# Antibody mutations at a partly nonpolar surface of HypC

A protein surface that mixes nonpolar side chains with amides and exposed backbone poses two problems at once: a binder must cover the former and replace the hydrogen bonds that the latter made with water. Here the surface belonged to the bacterial hydrogenase assembly protein HypC, and the binder was an antibody Fv. Every statement about binding was inferred from predicted structures, and nothing was measured.

Target sequence: MCLGIPMRIKKIKGDFADVESARLIRTVNIQMLPQIQAGDYVIVHAGFAIQKLDPARAKETLKMIDEIH

Starting Fv: VH: QVQLKQSGAELVRPGASVKLSCKASGYIPSILFINWLKKRPGQGLEWIARINLDNGEAYYNENFKDKATLTAEKSSSNVYMQLSSLTSEDSAVYFCARILLISGEHETVILDVWGTGTTVTVSS VL: DIVMTQSQKFMSTSGGDRVSITCKTSQNINNFLAWFQQKPGQSPKLLIYSASNRFTGVSDRFTGSGSGTEFIFTISYAQSEDLADYFCHQLTRGPQTFGAGTKLELK

The predicted pose of the binder on its target:
């Protein structure tokens, strides 16, 4: 499975969170991931956060995406 | 048409370890997370852990973090759970179950496909 | 951890009657509750998810209701094949937990 675009947790709302990518905010389900907090980076699949990323790796991936565009 | 087939019954001695398997078949791309659960008579099911099959990361119930270790062999669609330092309290039926993520207007999580169960008996 | 309480361990039916099983939760879980059926020597079978949604292939004799901390599972016309253990399940951000079950028996 390809690694998706990292999204940053902005606000936790119970079993859901607002995530940000490219200035857009979306609500995703976070029930699969323990101990998620604002500022964390996640991979989203089908409206669910499925993986928490290391911040350094997430920022590196985002830089690579920006350089391609 | 996804199926989970579990390994056969185990009779083991206290202090030993055992490795249980759960093999997935059918439409494998629909299988992202596999749970492991414990059932003892007269008690409710206990959630042990789940594993992300894509990257092999496991998430444990605190009560089982020193008891269970989950691994996945993606090439064969196998998930394994090793139980260590067995005692009589570990005698149970162990199930694996698929987590299906339902997207849409009301996202939800279901456990729709269950393995057949593996009985572990720890005898002195 | 969220405690799932099924206050009745056993329930009896003489067939054709309505059976209701309750599940109470120690915390608000919105509608993130499922109901399972399990017969001896078999794996659990999902019946109801999101408190009230019937899973595919499940008889319309099975219904679920409730939200928050109180949930009810109902069999409208109990039949011999419905003799089984029934338990509730929650999956929120914390550890998944299960009710201890209610066994439906023949009178």
């Amino acid at each position: 499975m390809c690694l998706g675009i990292p999204m940053r947790i902005k606000k936790i709302k119970g079993d859901f969170a607002d995530v940000e990518s490219a200035r857009l905010i979306r609500t995703v389900n976070i029930q699969m991931l323990p101990q998620i907090q604002a500022g964390d980076y996640v991979i989203v699949h089908a409206g669910f956060a499925i993986q928490k990323l290391d911040p350094a790796r997430a920022k590196e991936t985002l830089k690579m995406i920006d350089e391609i565009h | 048409q996804v199926q989970l087939k579990q390994s056969g019954a185990e009779l083991v001695r206290p202090g030993a370890s055992v490795k249980l398997s759960c093999k997935a078949s059918g439409y494998i791309p629909s299988i992202l997370f596999i749970n492991w659960l414990k059932k003892r008579p007269g008690q409710g099911l206990e959630w042990i852990a789940r594993i992300n099959l894509d990257n092999g990361e496991a998430y444990y119930n605190e009560n089982f973090k020193d008891k269970a270790t989950l691994t996945a062999e993606k090439s064969s669609s196998n998930v394994y759970m090793q139980l260590s330092s067995l005692t009589s309290e570990d005698s149970a039926v162990y199930f694996c179950a698929r987590i299906l993520l339902i997207s849409g207007e009301h996202e939800t999580v279901i456990l729709d496909v269950w393995g057949t169960g593996t009985t572990v008996t720890v005898s002195s | 951890d969220i405690v799932m309480t099924q206050s009745q361990k056993f329930m009896s039916t003489s067939g054709g009657d309505r059976v209701s099983i309750t599940c109470k939760t120690s915390q608000n879980i919105n509608n993130f509750l499922a109901w399972f059926q399990q017969k001896p020597g078999q794996s659990p079978k999902l019946l109801i998810y999101s408190a009230s949604n019937r899973f595919t292939g499940v008889s319309d004799r099975f219904t679920g209701s409730g939200s928050g901390t109180e949930f009810i599972f109902t069999i409208s016309y109990a039949q011999s094949e419905d003799l089984a253990d029934y338990f509730c399940h929650q999956l929120t951000r914390g550890p998944q937990t299960f009710g201890a079950g209610t066994k439906l028996e023949l009178k």

Numbering is sequential along each chain. Binder residues carry the prefix VH or VL, and all others belong to the target. The starting Fv contacted M32, F48 and I50 through VH and hydrogen-bonded to Q31, Q51 and the M32 backbone. Each mutant was built on the running best, initially this Fv, and compared with it.

## 1. VH N55→F and VL P95→I

VH N55→F with VL P95→I was predicted to be beneficial. In CDR-H2, a hydrogen bond to Q51 gave way to aromatic packing against it. In CDR-L3, isoleucine only grazed P34, but VL R93 and VL G94 gained backbone-to-backbone hydrogen bonds with Q31. Removing proline may have freed the loop to pair with the target, although neither mutation was tested alone. This mutant became the running best.

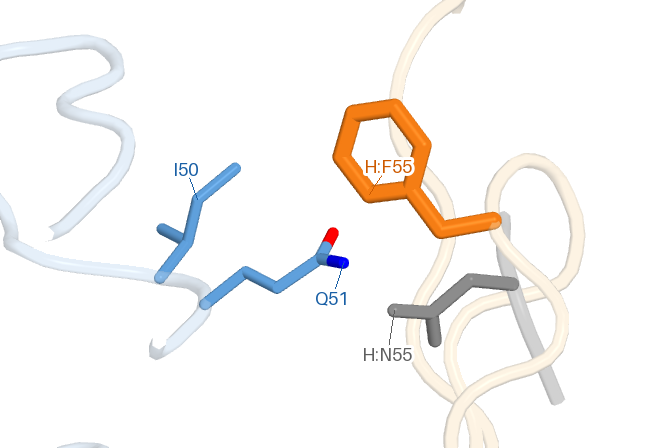
VH N55→F near I50 and Q51, with the old side chain gray, the new one orange and target residues blue. The close-ups each come from a single predicted structure, whose polar contacts are dashed; the text goes by what most predictions agree on, which may be fewer bonds.

## 2. VH F55→N and VH V109→A

Combining VH F55→N with VH V109→A left predicted binding about the same, and the running best stayed. Asparagine recovered its hydrogen bond to Q51. In CDR-H3, alanine gave up valine's packing on M32 and F48 but hydrogen-bonded to Q31 through its backbone, so polar gains may have offset nonpolar losses.

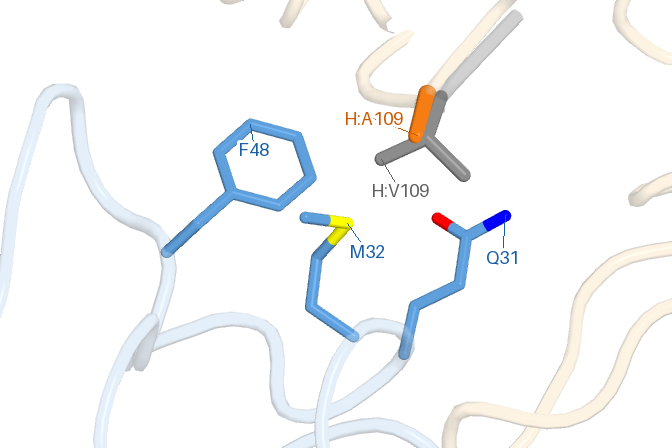
VH V109→A beside Q31, M32 and F48.

## 3. VH F55→E and VL L91→Y

The calculation strongly disfavored VH F55→E with VL L91→Y, and both were dropped. Glutamate barely reached C2 and Q51. Tyrosine kept the CDR-L3 backbone bond to Q31 but lost leucine's packing there. VL F32 gained contact with F16, while VH T108 lost its hydrogen bond to Q31. A poorly paired charge or crowding around Q31 could have been responsible.

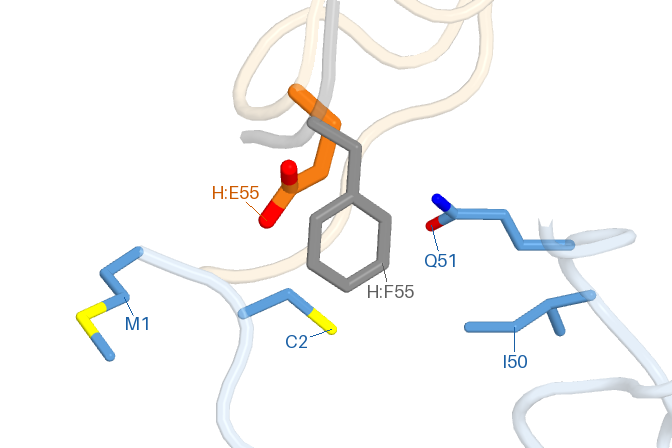
VH F55→E near M1, C2, I50 and Q51.

## 4. VH R50→L and VL T92→L

VH R50→L plus VL T92→L was predicted to be neutral and was not kept. The CDR-H2 arginine had lain against M32 and hydrogen-bonded to its backbone, whereas the shorter leucine made no stable contact. VL L92 packed against Q31, which threonine had only brushed, perhaps compensating.

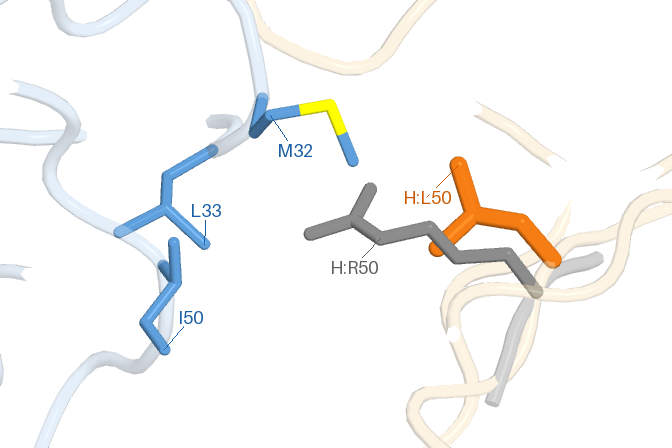
VH R50→L near M32, L33 and I50.

## 5. VH N52→Y and VH I102→R

Predicted binding was essentially unchanged by VH N52→Y and VH I102→R, so the running best stood. Neither residue at VH 52 held a steady target contact, and both at VH 102 merely skimmed F48, which probably explains the tolerance. Elsewhere, VL F32 gained packing on F16, and VH Y59 lost contact with L33 and the K52 backbone.

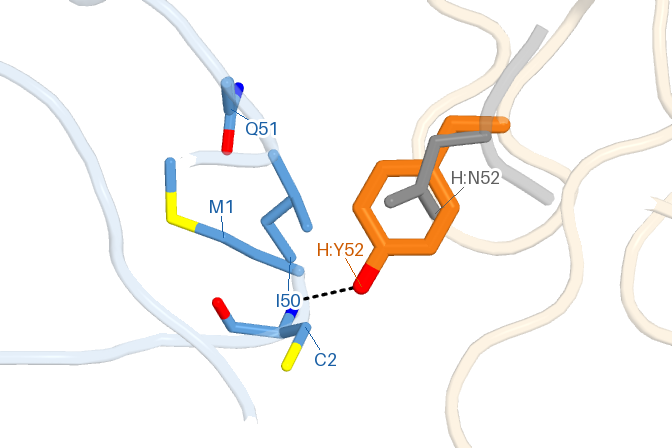
VH N52→Y near M1, C2, I50 and Q51.

## 6. VH F55→L and VH I102→M

The mutant carrying VH F55→L and VH I102→M matched the running best in silico without replacing it. Leucine traded packing on Q51 for glancing contact with M1 and Q51, and methionine stayed as marginal to F48 as isoleucine. The ring at VH 55 thus seemed dispensable.

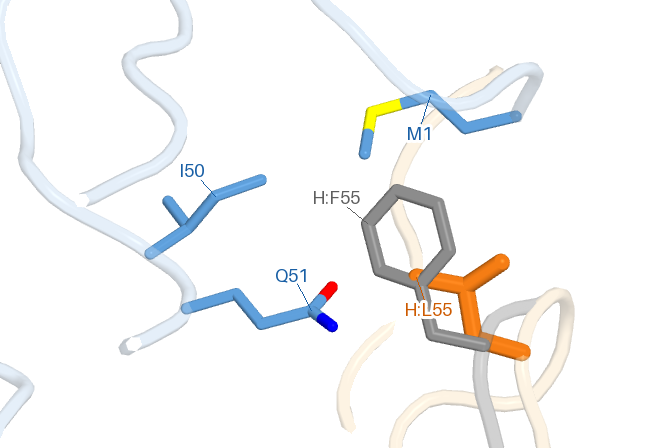
VH F55→L beside M1, I50 and Q51.

## 7. VH F55→Y and VL N30→L

VH F55→Y with VL N30→L was computed to be neutral and was set aside. Tyrosine retained packing on Q51 and extended it to L3. In CDR-L1, leucine could not reproduce asparagine's hydrogen bond to D15 and sat loosely by D15 and F16. The effects may have been small or may have cancelled.

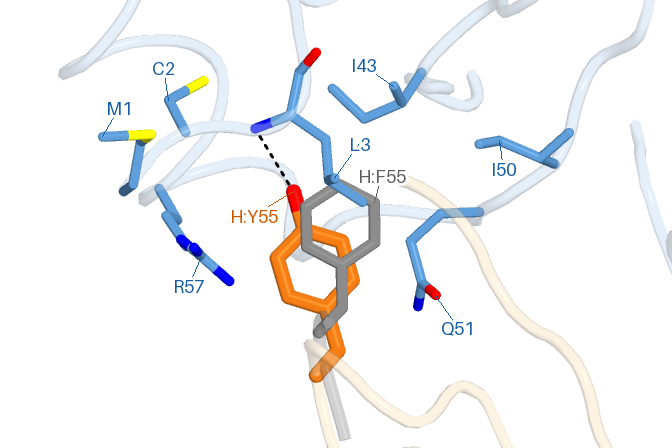
VH F55→Y among target residues including L3, I50 and Q51.

## 8. VH R50→K and VH S103→A

The calculation neither favored nor disfavored VH R50→K with VH S103→A, and neither was retained. Lysine, another long hydrogen-bond donor, preserved arginine's packing and backbone bond at M32. Alanine lost serine's bond to the A46 backbone. The VH T108 bond to Q31 also disappeared, possibly offset by new contacts from VL F32 to F16 and from the VL R93 backbone to D15.

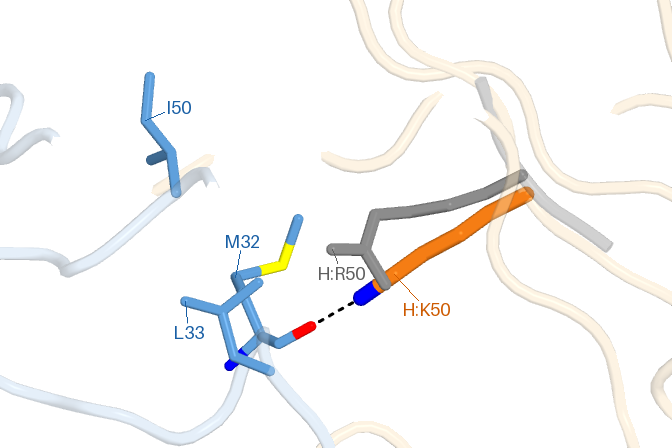
VH R50→K beside M32, L33 and I50.

## 9. VH V109→W and VL L91→H

With VH V109→W and VL L91→H, predicted binding was much weaker, and the mutant was discarded. Tryptophan kept contact with M32 but lost F48, while histidine lost both the backbone bond and close packing at Q31. VH R50 no longer packed on M32, and VH T108 no longer bonded to Q31. As in mutant 3, a ring at VL 91 accompanied a disturbed Q31 site, suggesting limited room, though tryptophan may have contributed.

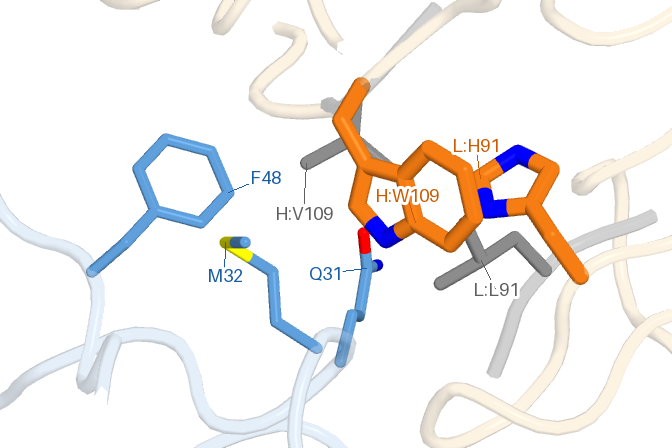
VH V109→W and VL L91→H around Q31, M32 and F48.

## 10. VH F55→N and VH E57→N

VH F55→N together with VH E57→N outperformed the running best in silico and replaced it. VH N55 regained its hydrogen bond to Q51, while VH N57 packed against the glutamine to which glutamate had bonded. VH L101 lost contact with M32. Neutral amides may suit this uncharged strand residue by offering a hydrogen bond without the cost of desolvating a carboxylate. The same reversion had appeared in neutral mutant 2, but with a different partner, so the credit could not be divided.

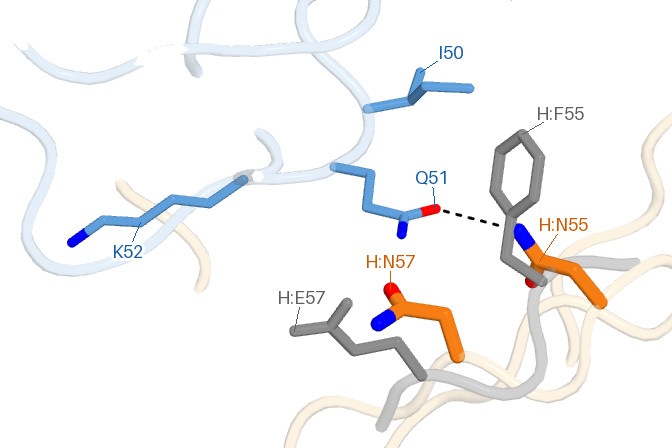
VH F55→N and VH E57→N beside I50, Q51 and K52.

## 11. VH I99→L and VH E107→Y

No appreciable change in binding was predicted for VH I99→L with VH E107→Y, and neither was adopted. Leucine packed on M32 as isoleucine had, and VH L101 regained contact there. Whereas glutamate had rested on F48, the CDR-H3 tyrosine spread across F16, N29, G47 and F48, hydrogen-bonding with N29 and G47. The contacts did not explain why this larger footprint brought no gain.

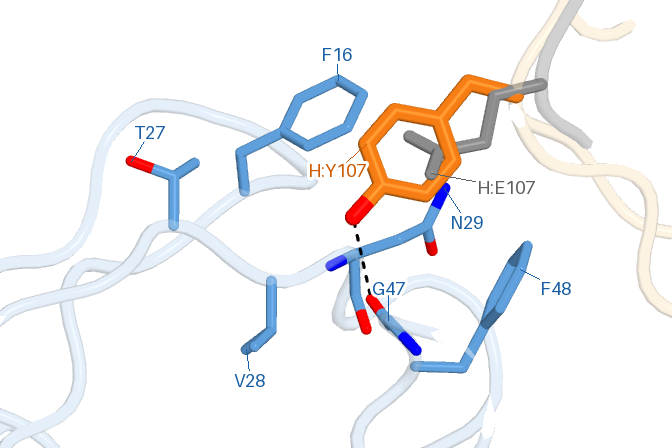
VH E107→Y near F16, N29, G47 and F48.

## 12. VH N55→F and VH E107→Y

Pairing VH N55→F with VH E107→Y was predicted to diminish binding, so the running best remained. Tyrosine covered the same patch as before, and the VL R93 backbone gained a bond to D15. Phenylalanine, however, abandoned the Q51 hydrogen bond and lay against M1 and L3. Comparison with mutant 11 suggested that this bond mattered once VH N57 was present, although VH 99 also differed.

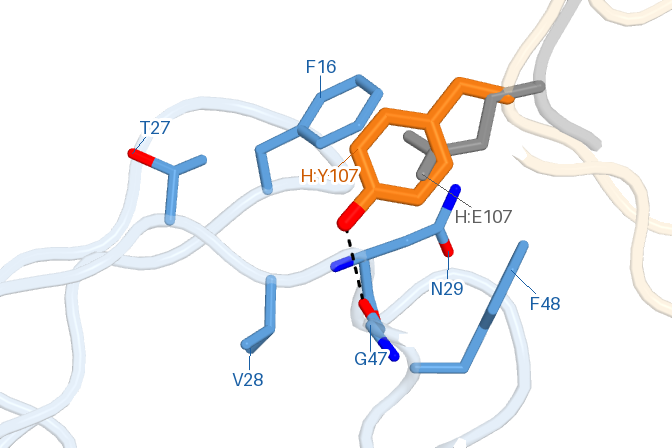
VH E107→Y beside F16, T27, V28, N29, G47 and F48.

## 13. VH E107→Y and VL F32→K

The combination of VH E107→Y and VL F32→K underperformed in silico and was rejected. Tyrosine packed as before but made no hydrogen bonds. In CDR-L1, lysine formed a salt bridge with D15 and kept contact with Q31, but lost F16. VH F33 left M32, although VH L101 and VL L91 reached it and VH S103 bonded to the A46 backbone. The salt bridge may have been a poor exchange for the ring's packing.

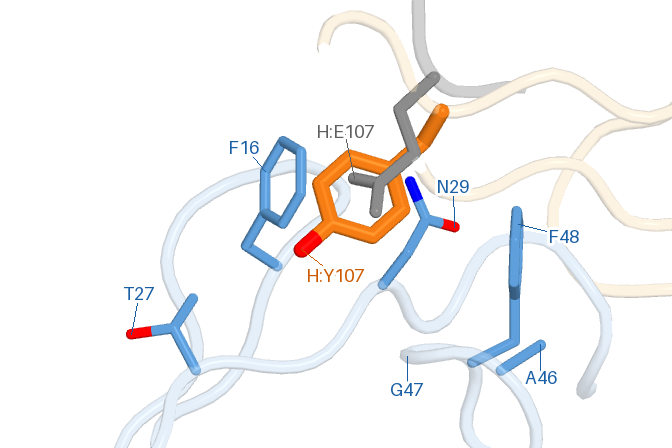
VH E107→Y near F16, N29, A46, G47 and F48.

## 14. VH N55→F and VH T108→I

VH N55→F with VH T108→I was predicted to be strongly deleterious and was not carried forward. Phenylalanine packed on L3 and Q51 in place of the hydrogen bond. Isoleucine, lacking threonine's hydroxyl, lost the CDR-H3 bond to Q31 and scarcely met F48. VH V109 also left M32. New packing on M32 and A46 from other residues apparently could not compensate for removing polar partners from both glutamines.

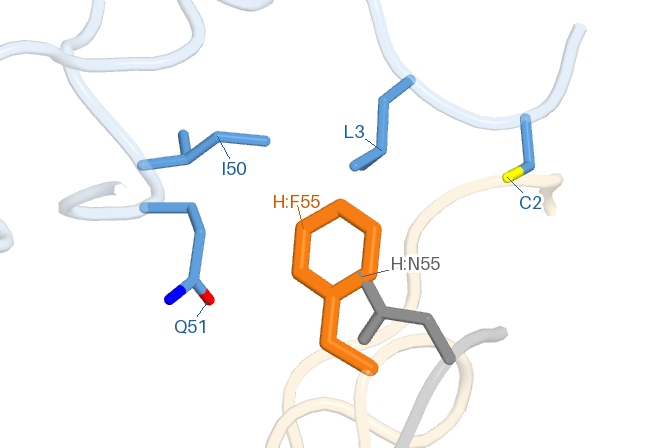
VH N55→F near C2, L3, I50 and Q51.

## 15. VL F32→H and VL G94→F

Predicted binding held level with VL F32→H and VL G94→F, leaving the running best in place. Histidine lost F16 but packed against and hydrogen-bonded to both D15 and Q31. VL F94 kept glycine's backbone pairing with Q31 and added packing on M32, L33 and P34, while VH Y59 and VH E107 reached Q51 and F16, respectively. Loss of the VL R93 backbone bond to Q31 may have offset these gains.

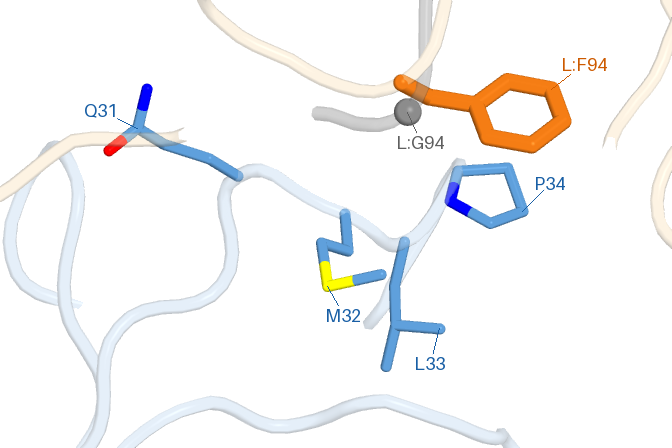
VL G94→F beside Q31, M32, L33 and P34.

## 16. VH L101→F and VL R93→K

VH L101→F and VL R93→K were together predicted to be neutral and were not kept. Phenylalanine extended leucine's F48 contact to M32, H45, A46 and I50. Lysine preserved the backbone pairing with Q31 but lost arginine's contacts with I30 and the I36 backbone. VH Y59 also released L33 and K52, so gains and losses plausibly balanced.

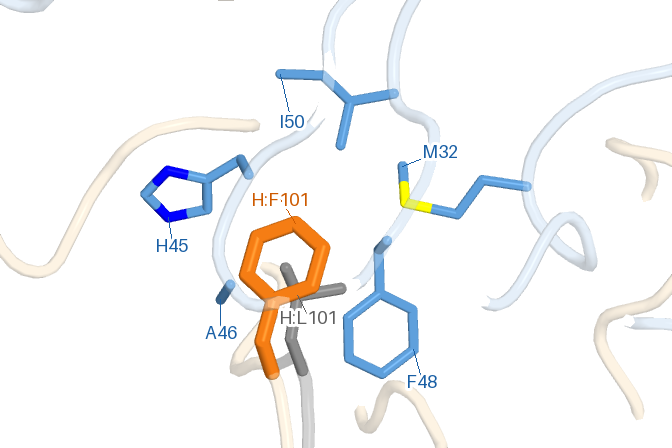
VH L101→F among M32, H45, A46, F48 and I50.

## The best design and what HypC wants

Mutant 10 was the overall best, with a confidently modelled interface and much stronger predicted binding than the starting Fv. It differed from that Fv only by VH E57→N and VL P95→I, since VH 55 had reverted to asparagine.

Final Fv: VH: QVQLKQSGAELVRPGASVKLSCKASGYIPSILFINWLKKRPGQGLEWIARINLDNGNAYYNENFKDKATLTAEKSSSNVYMQLSSLTSEDSAVYFCARILLISGEHETVILDVWGTGTTVTVSS VL: DIVMTQSQKFMSTSGGDRVSITCKTSQNINNFLAWFQQKPGQSPKLLIYSASNRFTGVSDRFTGSGSGTEFIFTISYAQSEDLADYFCHQLTRGIQTFGAGTKLELK

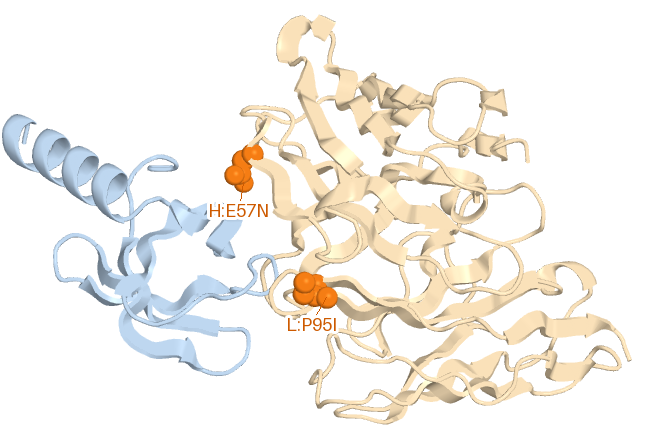
The whole final complex, with HypC pale blue, the Fv pale orange and side chains that differ from the start as orange spheres.

The predictions favored surrounding Q31 with the VH T108 hydroxyl, the VL L91 leucine and the backbone of VL 91, 93 and 94, an arrangement completed when isoleucine replaced proline at VL 95. At Q51, they favored neutral amides at VH 55 and 57. M32, F48 and I50 were covered by the nonpolar VH F33, I99, L101 and V109, with arginine or lysine at VH 50 bonding to the M32 backbone. A ring at VL 32 suited the edge near D15, while VH 52 and 102 appeared permissive.

The calculations argued against rings at VL 91, glutamate at VH 55, tryptophan at VH 109, lysine at VL 32 and trading the hydrogen bonds to both glutamines for nonpolar bulk, although each was tested only alongside another mutation. Mutants with broader aromatic contact at VH 101, VH 107 or VL 94 brought no predicted gain.